Student: The target is calmodulin, the calcium sensor, from Fistulifera solaris. Its site is mostly helical, mixing hydrophobic and acidic side chains.

The target sequence is: MGFSEDEIKEYQELYEAFSQDKDGNDRGYIEAKDFREYVRMIGGNPSEKKLDEWVKKVGKKIDFQTLLKFIPTVLAEDKDSVEDLIECFRVFDKDGSGFISIQELRHIYCGMGEKFSNEEFAEMAKDIDDGSGMVAYEDFAKAILSGA

The starting 94-residue minibinder is: SIEKSLELLSDFYSSVEKYVEENTSDKKQKVKSLFELKKKYRKLVKAIKKKGLSLNKALFIFHLSALVIFQRYGIDPKPFYSKFIKFIRKYRKQ

Backbone model:
Amino acid sequence: MGFSEDEIKEYQELYEAFSQDKDGNDRGYIEAKDFREYVRMIGGNPSEKKLDEWVKKVGKKIDFQTLLKFIPTVLAEDKDSVEDLIECFRVFDKDGSGFISIQELRHIYCGMGEKFSNEEFAEMAKDIDDGSGMVAYEDFAKAILSGA
Amino acid sequence: SIEKSLELLSDFYSSVEKYVEENTSDKKQKVKSLFELKKKYRKLVKAIKKKGLSLNKALFIFHLSALVIFQRYGIDPKPFYSKFIKFIRKYRKQ
């Protein structure tokens, strides 16, 4: 119950991206596979078991009113900012090593920026660089965002 | 100041939003990518206001988030990468 009109409109626009057929006509529902994607997109992070339980609860064809009532349950499983940042880094970690290149980060922030000094970058990087030239990005994300 | 930080983040968010509008022809991918971008932006606005997240950290996080979203929805990051670099350099002078 605490959604603003703007939030409801945005949730509905996203829902309509799933509920409209190829001709742009609204079917009036989304399917279970679409619900699973919708949950992730709005910020939910349930286990697969939890997600299966939710699908059983909401049904096979889900209208927007049913979905809107369920969104608070999804958001109770919402990711925090640290997990969001880890996922961003993971995209660049194509081998799943847990690391990304510190030199690439430095070039982005020091080589481009008259205001982001090498000293500012070094301060940021010292919590995450183990001397290898690679960033253990889970530790880096925690160092940047934890404590808040 | 917090107000200045929020203004600069908003300017960057608007440039990313415009890039998606101009470089995404598929309506579904456009709606999905813009939704995720706005959600990331709103979380960063809240972090600046309530947790004291610095503008530099917010821009860093949003930049990475946008690149991930571009890759997820088939949006070419290369033309934006050059624009992003120039944008960040300009605003980091402040």
């Amino acid at each position: 119950m605490g959604f603003s009109e703007d939030e409801i409109k945005e949730y509905q626009e996203l829902y309509e991206a799933f509920s409209q057929d190829k001709d742009g006509n609204d079917r009036g529902y989304i399917e279970a596979k679409d619900f699973r994607e919708y949950v992730r997109m709005i910020g939910g992070n349930p286990s697969e078991k939890k997600l299966d339980e939710w699908v059983k609860k909401v049904g096979k064809k889900i209208d927007f009113q049913t979905l809107l009532k369920f969104i608070p349950t999804v958001l109770a499983e919402d990711k925090d900012s640290v997990e969001d940042l880890i996922e961003c880094f993971r995209v660049f970690d194509k081998d799943g090593s847990g690391f990304i290149s510190i030199q690439e980060l430095r070039h982005i922030y020091c080589g481009m920026g008259e205001k982001f000094s090498n000293e500012e970058f070094a301060e940021m990087a010292k919590d995450i660089d183990d001397g290898s030239g690679m960033v253990a990005y889970e530790d880096f994300a925690k160092a940047i965002l934890s404590g808040a | 100041s917090i107000e200045k930080s929020l203004e600069l983040l908003s300017d960057f968010y608007s440039s990313v939003e415009k890039y998606v509008e101009e470089n995404t022809s598929d309506k579904k991918q456009k709606v999905k990518s813009l939704f995720e971008l706005k959600k990331k932006y709103r979380k960063l606005v809240k972090a600046i206001k309530k947790k004291g997240l610095s503008l530099n950290k917010a821009l860093f996080i949003f930049h990475l988030s946008a690149l991930v979203i571009f890759q997820r929805y088939g949006i070419d990051p290369k033309p934006f990468y050059s624009k992003f670099i120039k944008f960040i350099r300009k605003y980091r002078k402040q």

Tutor: The structures and binding effects here are all computed, and only experiments could confirm them. Each mutant is compared with the parent, the best design so far.

Student: In binder helix 2, Lys32 touches target Phe18 and Met41 and pairs with Glu37. What does Lys32Val do?

Tutor: Computed binding drops sharply, and no reliable pose emerges. Valine may be too short for this patch, and its beta branching suits helices poorly.

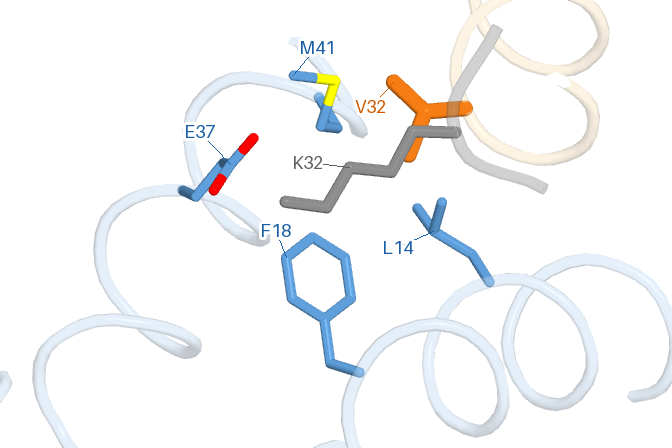
Lys32Val near target Phe18, Glu37 and Met41, with the old side chain gray, the new one orange and target residues blue. Here and below, any dashes link polar atoms that lie close in one sampled model; some don't hold up in repeat predictions, and the text doesn't count them.

Student: And Phe35Leu/Ser65Gln? Phe35 rests against target Glu10, Leu14 and Ile42, while Ser65, in binder helix 3, grazes target Cys88.

Tutor: That mutant ranks far lower and cannot be placed with confidence. Losing the ring or enlarging position 65 could be responsible.

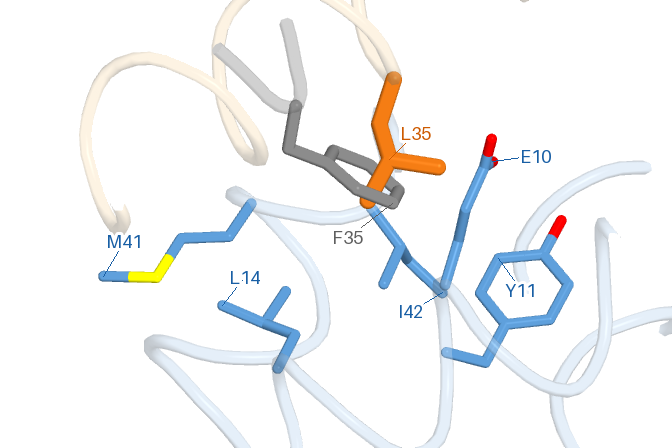
Phe35Leu near target Glu10, Leu14 and Ile42.

Student: Binder Arg42 forms a salt bridge with target Glu10. What about Arg42Gln?

Tutor: Computed binding is essentially unchanged, so the parent stays. Glutamine makes no lasting contact, suggesting the bridge is dispensable, although contacts also shift elsewhere.

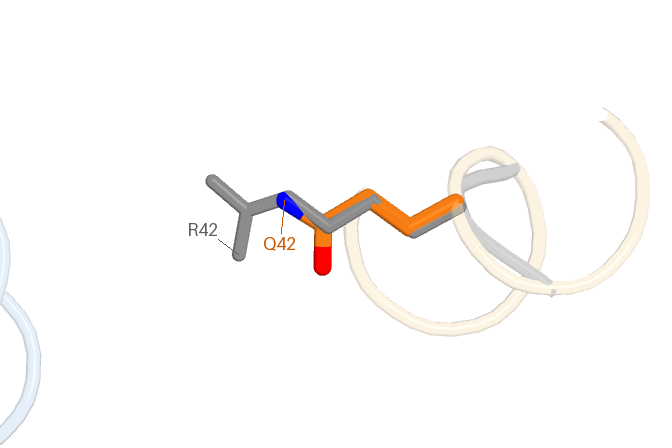
Arg42Gln, with the old binder laid onto the new pose and no target residue close enough to draw.

Student: Phe60, in helix 3, lies against target Phe89, Leu105 and Tyr109. How does Phe60Met fare?

Tutor: It ranks about level and is not kept. Methionine retains only the Tyr109 contact, so a flexible hydrophobic side chain seems adequate here.

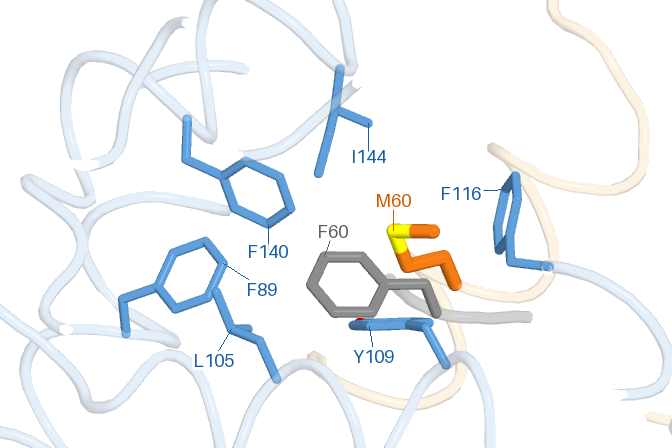
Phe60Met among target Phe89, Leu105 and Tyr109.

Student: Phe60Tyr/Arg89Trp changes that same ring, plus a helix 4 arginine with no stable target contact. What happens?

Tutor: The pair is predicted to weaken binding, and its pose is uncertain. Burying a hydroxyl might be costly, but the tryptophan could also be responsible.

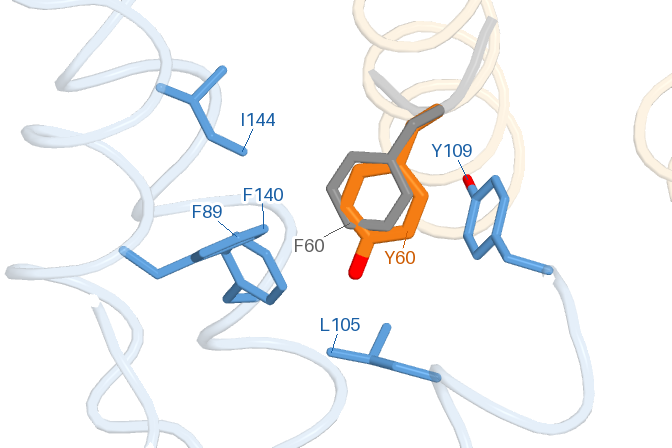
Phe60Tyr, laid onto the parent's pose, near target Phe89, Leu105 and Tyr109.

Student: Next door, binder Ile61 touches target Leu85. What does Ile61Val give?

Tutor: Computed binding goes up, and this becomes the parent. Val61 touches target Leu85 and Phe140, while binder Val68 gains target Phe92 and binder Lys51 hydrogen-bonds to the target's Ser146 backbone. Binder Lys43 loses its bridge to target Asp84. The smaller side chain may let the helix settle more snugly.

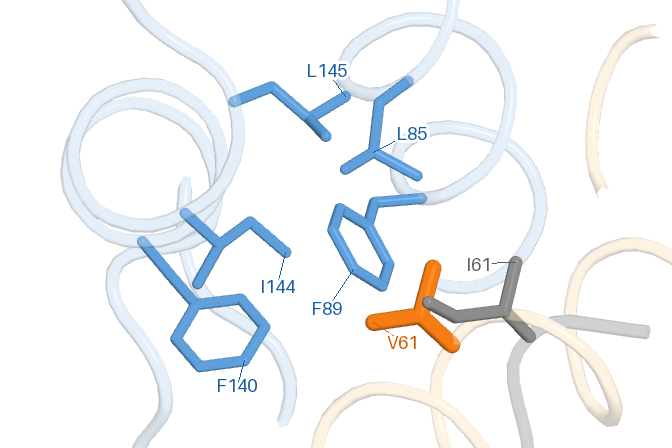
Ile61Val near target Leu85, Phe89 and Phe140.

Student: What about Val68Ile/Arg92His? Val68, in helix 3, meets target Cys88, Val91 and Phe92. Arg92, in helix 4, touches target Glu123 and hydrogen-bonds to the Glu120 backbone.

Tutor: It ranks far lower. Isoleucine keeps the same partners, whereas histidine loses the hydrogen bond and only brushes Glu123. That points toward Arg92His, though crowding by isoleucine remains possible.

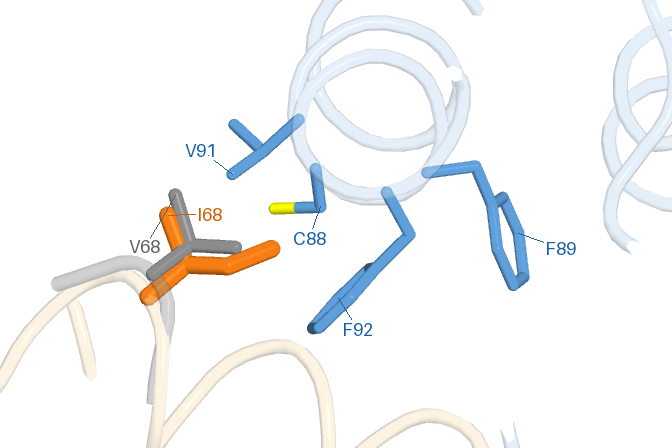
Val68Ile near target Cys88, Val91 and Phe92.

Student: And Val68Ala alone, against that same patch?

Tutor: Predicted binding holds steady, and the parent keeps valine. Alanine touches target Cys88 and Val91 but loses Phe92. Binder Leu67 picks up that ring, perhaps compensating.

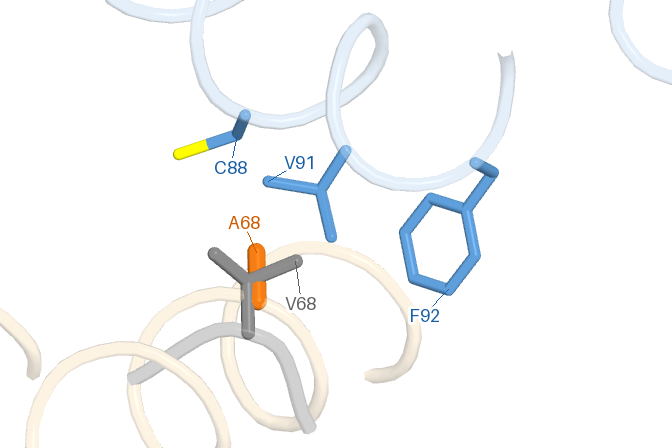
Val68Ala near target Cys88, Val91 and Phe92.

Student: What does Lys32Leu do, where lysine meets target Phe18, Glu37 and Met41?

Tutor: It ranks about the same and is not carried forward. Leucine gives up the salt bridge but touches target Leu14, Phe18 and Met41. Unlike valine, it may reach far enough to offset the loss through packing.

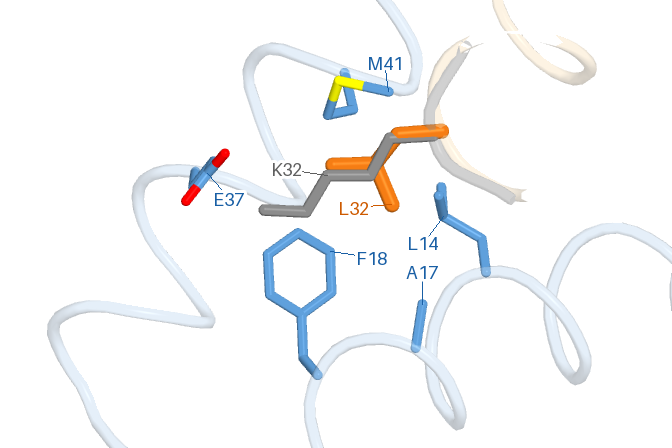
Lys32Leu near target Leu14, Phe18, Glu37 and Met41.

Student: How about Lys43Met/Ser65Val? Lys43, in helix 2, now touches target Ser81, and Ser65 skims target Leu85 and Cys88.

Tutor: Together they are predicted to strengthen binding greatly, and both join Ile61Val in the parent. Met43 nestles against target Leu85 and Leu145, Val65 still makes only glancing contact, and binder Tyr81 and Ile85 gain target Tyr109. Methionine probably suits those leucines better than a charged lysine, but neither mutation is tested alone.

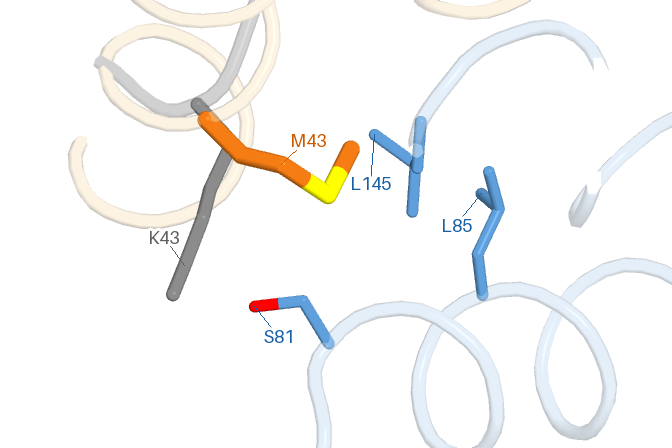
Lys43Met near target Ser81, Leu85 and Leu145.

Student: And Phe35Arg/Arg89Trp? In this parent, Phe35 covers target Leu14 and Ile42, while Arg89 pairs with target Glu114 and Glu120 and hydrogen-bonds to the Lys115 backbone.

Tutor: Computed binding falls steeply. Arg35 finds no consistent partner, and Trp89 lies against target Glu120 and Glu123 without arginine's polar bonds. Lost hydrophobic packing and lost charge pairing may both contribute.

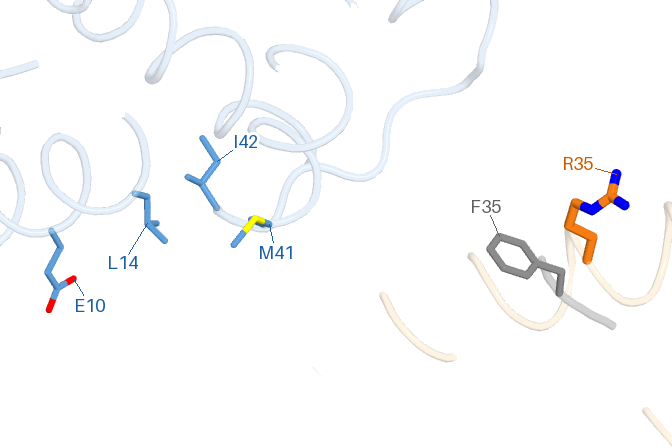
Phe35Arg near target Glu10, Leu14 and Ile42.

Student: What happens with Lys32Arg, again beside target Phe18, Glu37 and Met41?

Tutor: This mutant ranks lower. Arginine keeps all those partners, so the local contacts don't explain it. Farther away, some packing against target Leu105 and Tyr109 disappears.

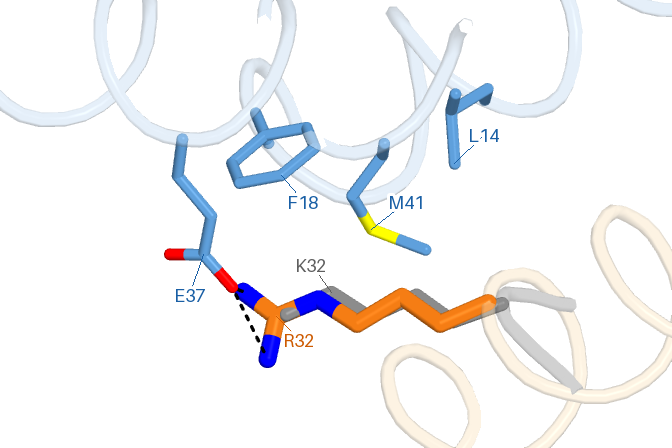
Lys32Arg near target Phe18, Glu37 and Met41.

Student: Binder Val61 now sits among target Leu85, Phe89, Phe140 and Ile144. What about Val61Glu?

Tutor: It is predicted to weaken binding severely. Glutamate keeps Phe89 and Phe140 but loses Leu85 and Ile144. Burying a charge in this oily pocket is probably expensive.

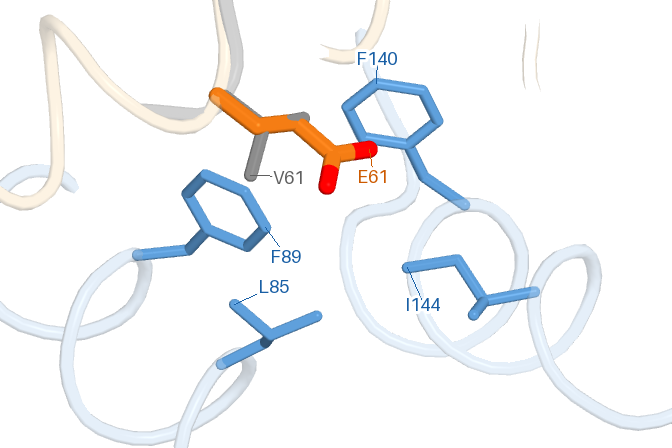
Val61Glu among target Leu85, Phe89, Phe140 and Ile144.

Student: And Tyr81Phe/Arg89Asp, both in helix 4? Tyr81 touches target Ile108 and Tyr109, and Arg89 bridges to target Glu114 and Glu120.

Tutor: Computed binding goes down. Phe81 touches target Tyr109 and Met112, while Asp89 loses the bridges and puts a negative charge near target Glu120. Repulsion is a plausible cause, though the missing hydroxyl may matter too.

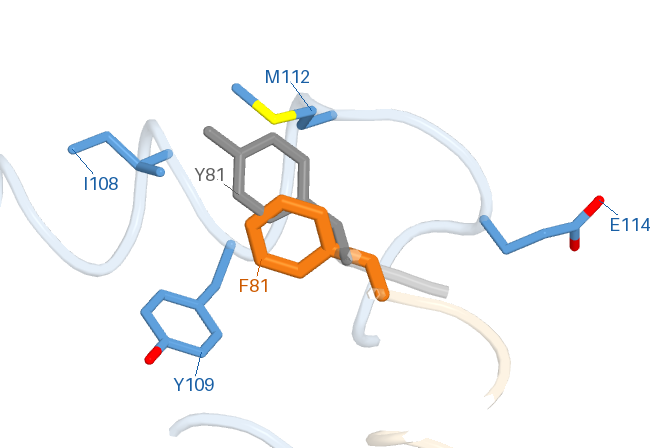
Tyr81Phe near target Ile108, Tyr109 and Met112.

Student: What does Val61Phe do in valine's pocket of target Leu85, Phe89, Phe140 and Ile144?

Tutor: It ranks far below the parent. The ring touches target Phe89, Val135 and Phe140, and binder Met43 loses target Leu85. The extra bulk probably disturbs the surrounding fit.

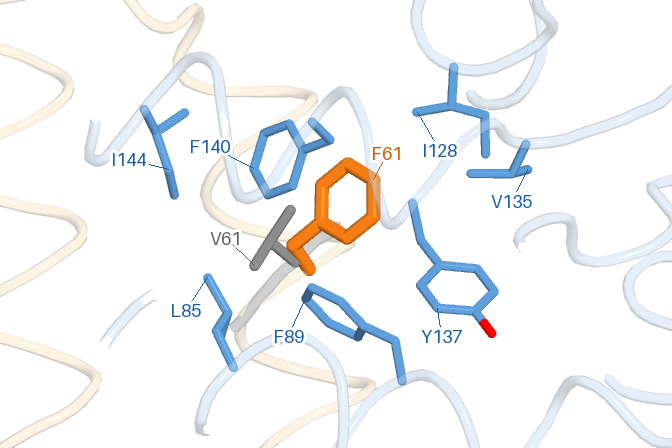
Val61Phe near target Leu85, Phe89, Val135 and Phe140.

Student: Which design ranks highest overall?

Tutor: Lys43Met/Ile61Val/Ser65Val, which ranks far above the start and has a confidently predicted interface. Its sequence is: SIEKSLELLSDFYSSVEKYVEENTSDKKQKVKSLFELKKKYRMLVKAIKKKGLSLNKALFVFHLVALVIFQRYGIDPKPFYSKFIKFIRKYRKQ

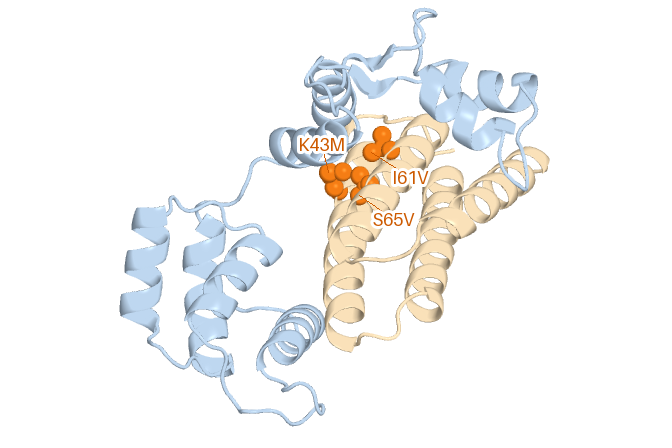
The final complex, with the target pale blue, the binder pale orange and the Lys43Met/Ile61Val/Ser65Val side chains as orange spheres.

Student: So what does this target want from a binder?

Tutor: The predictions favor well-fitted hydrophobic side chains bordered by positive charges. At binder position 61, facing target Leu85 and Phe140, they prefer valine to isoleucine and strongly disfavor phenylalanine or glutamate. They favor binder Met43 and Val65 together, with the methionine against target Leu85 and Leu145. Binder position 60 accepts phenylalanine or methionine, 68 accepts valine or alanine, and 32 suits lysine or leucine better than valine or arginine.

Keeping binder Phe35 on target Leu14 and Ile42, and binder Arg89 and Arg92 by the acidic patch around target Glu120, also looks favorable, though that evidence comes only from paired mutations. Not every salt bridge seems necessary, as Arg42Gln suggests. The likely things to avoid are buried charge, excess bulk in the pocket and an acidic side chain facing the target's glutamates.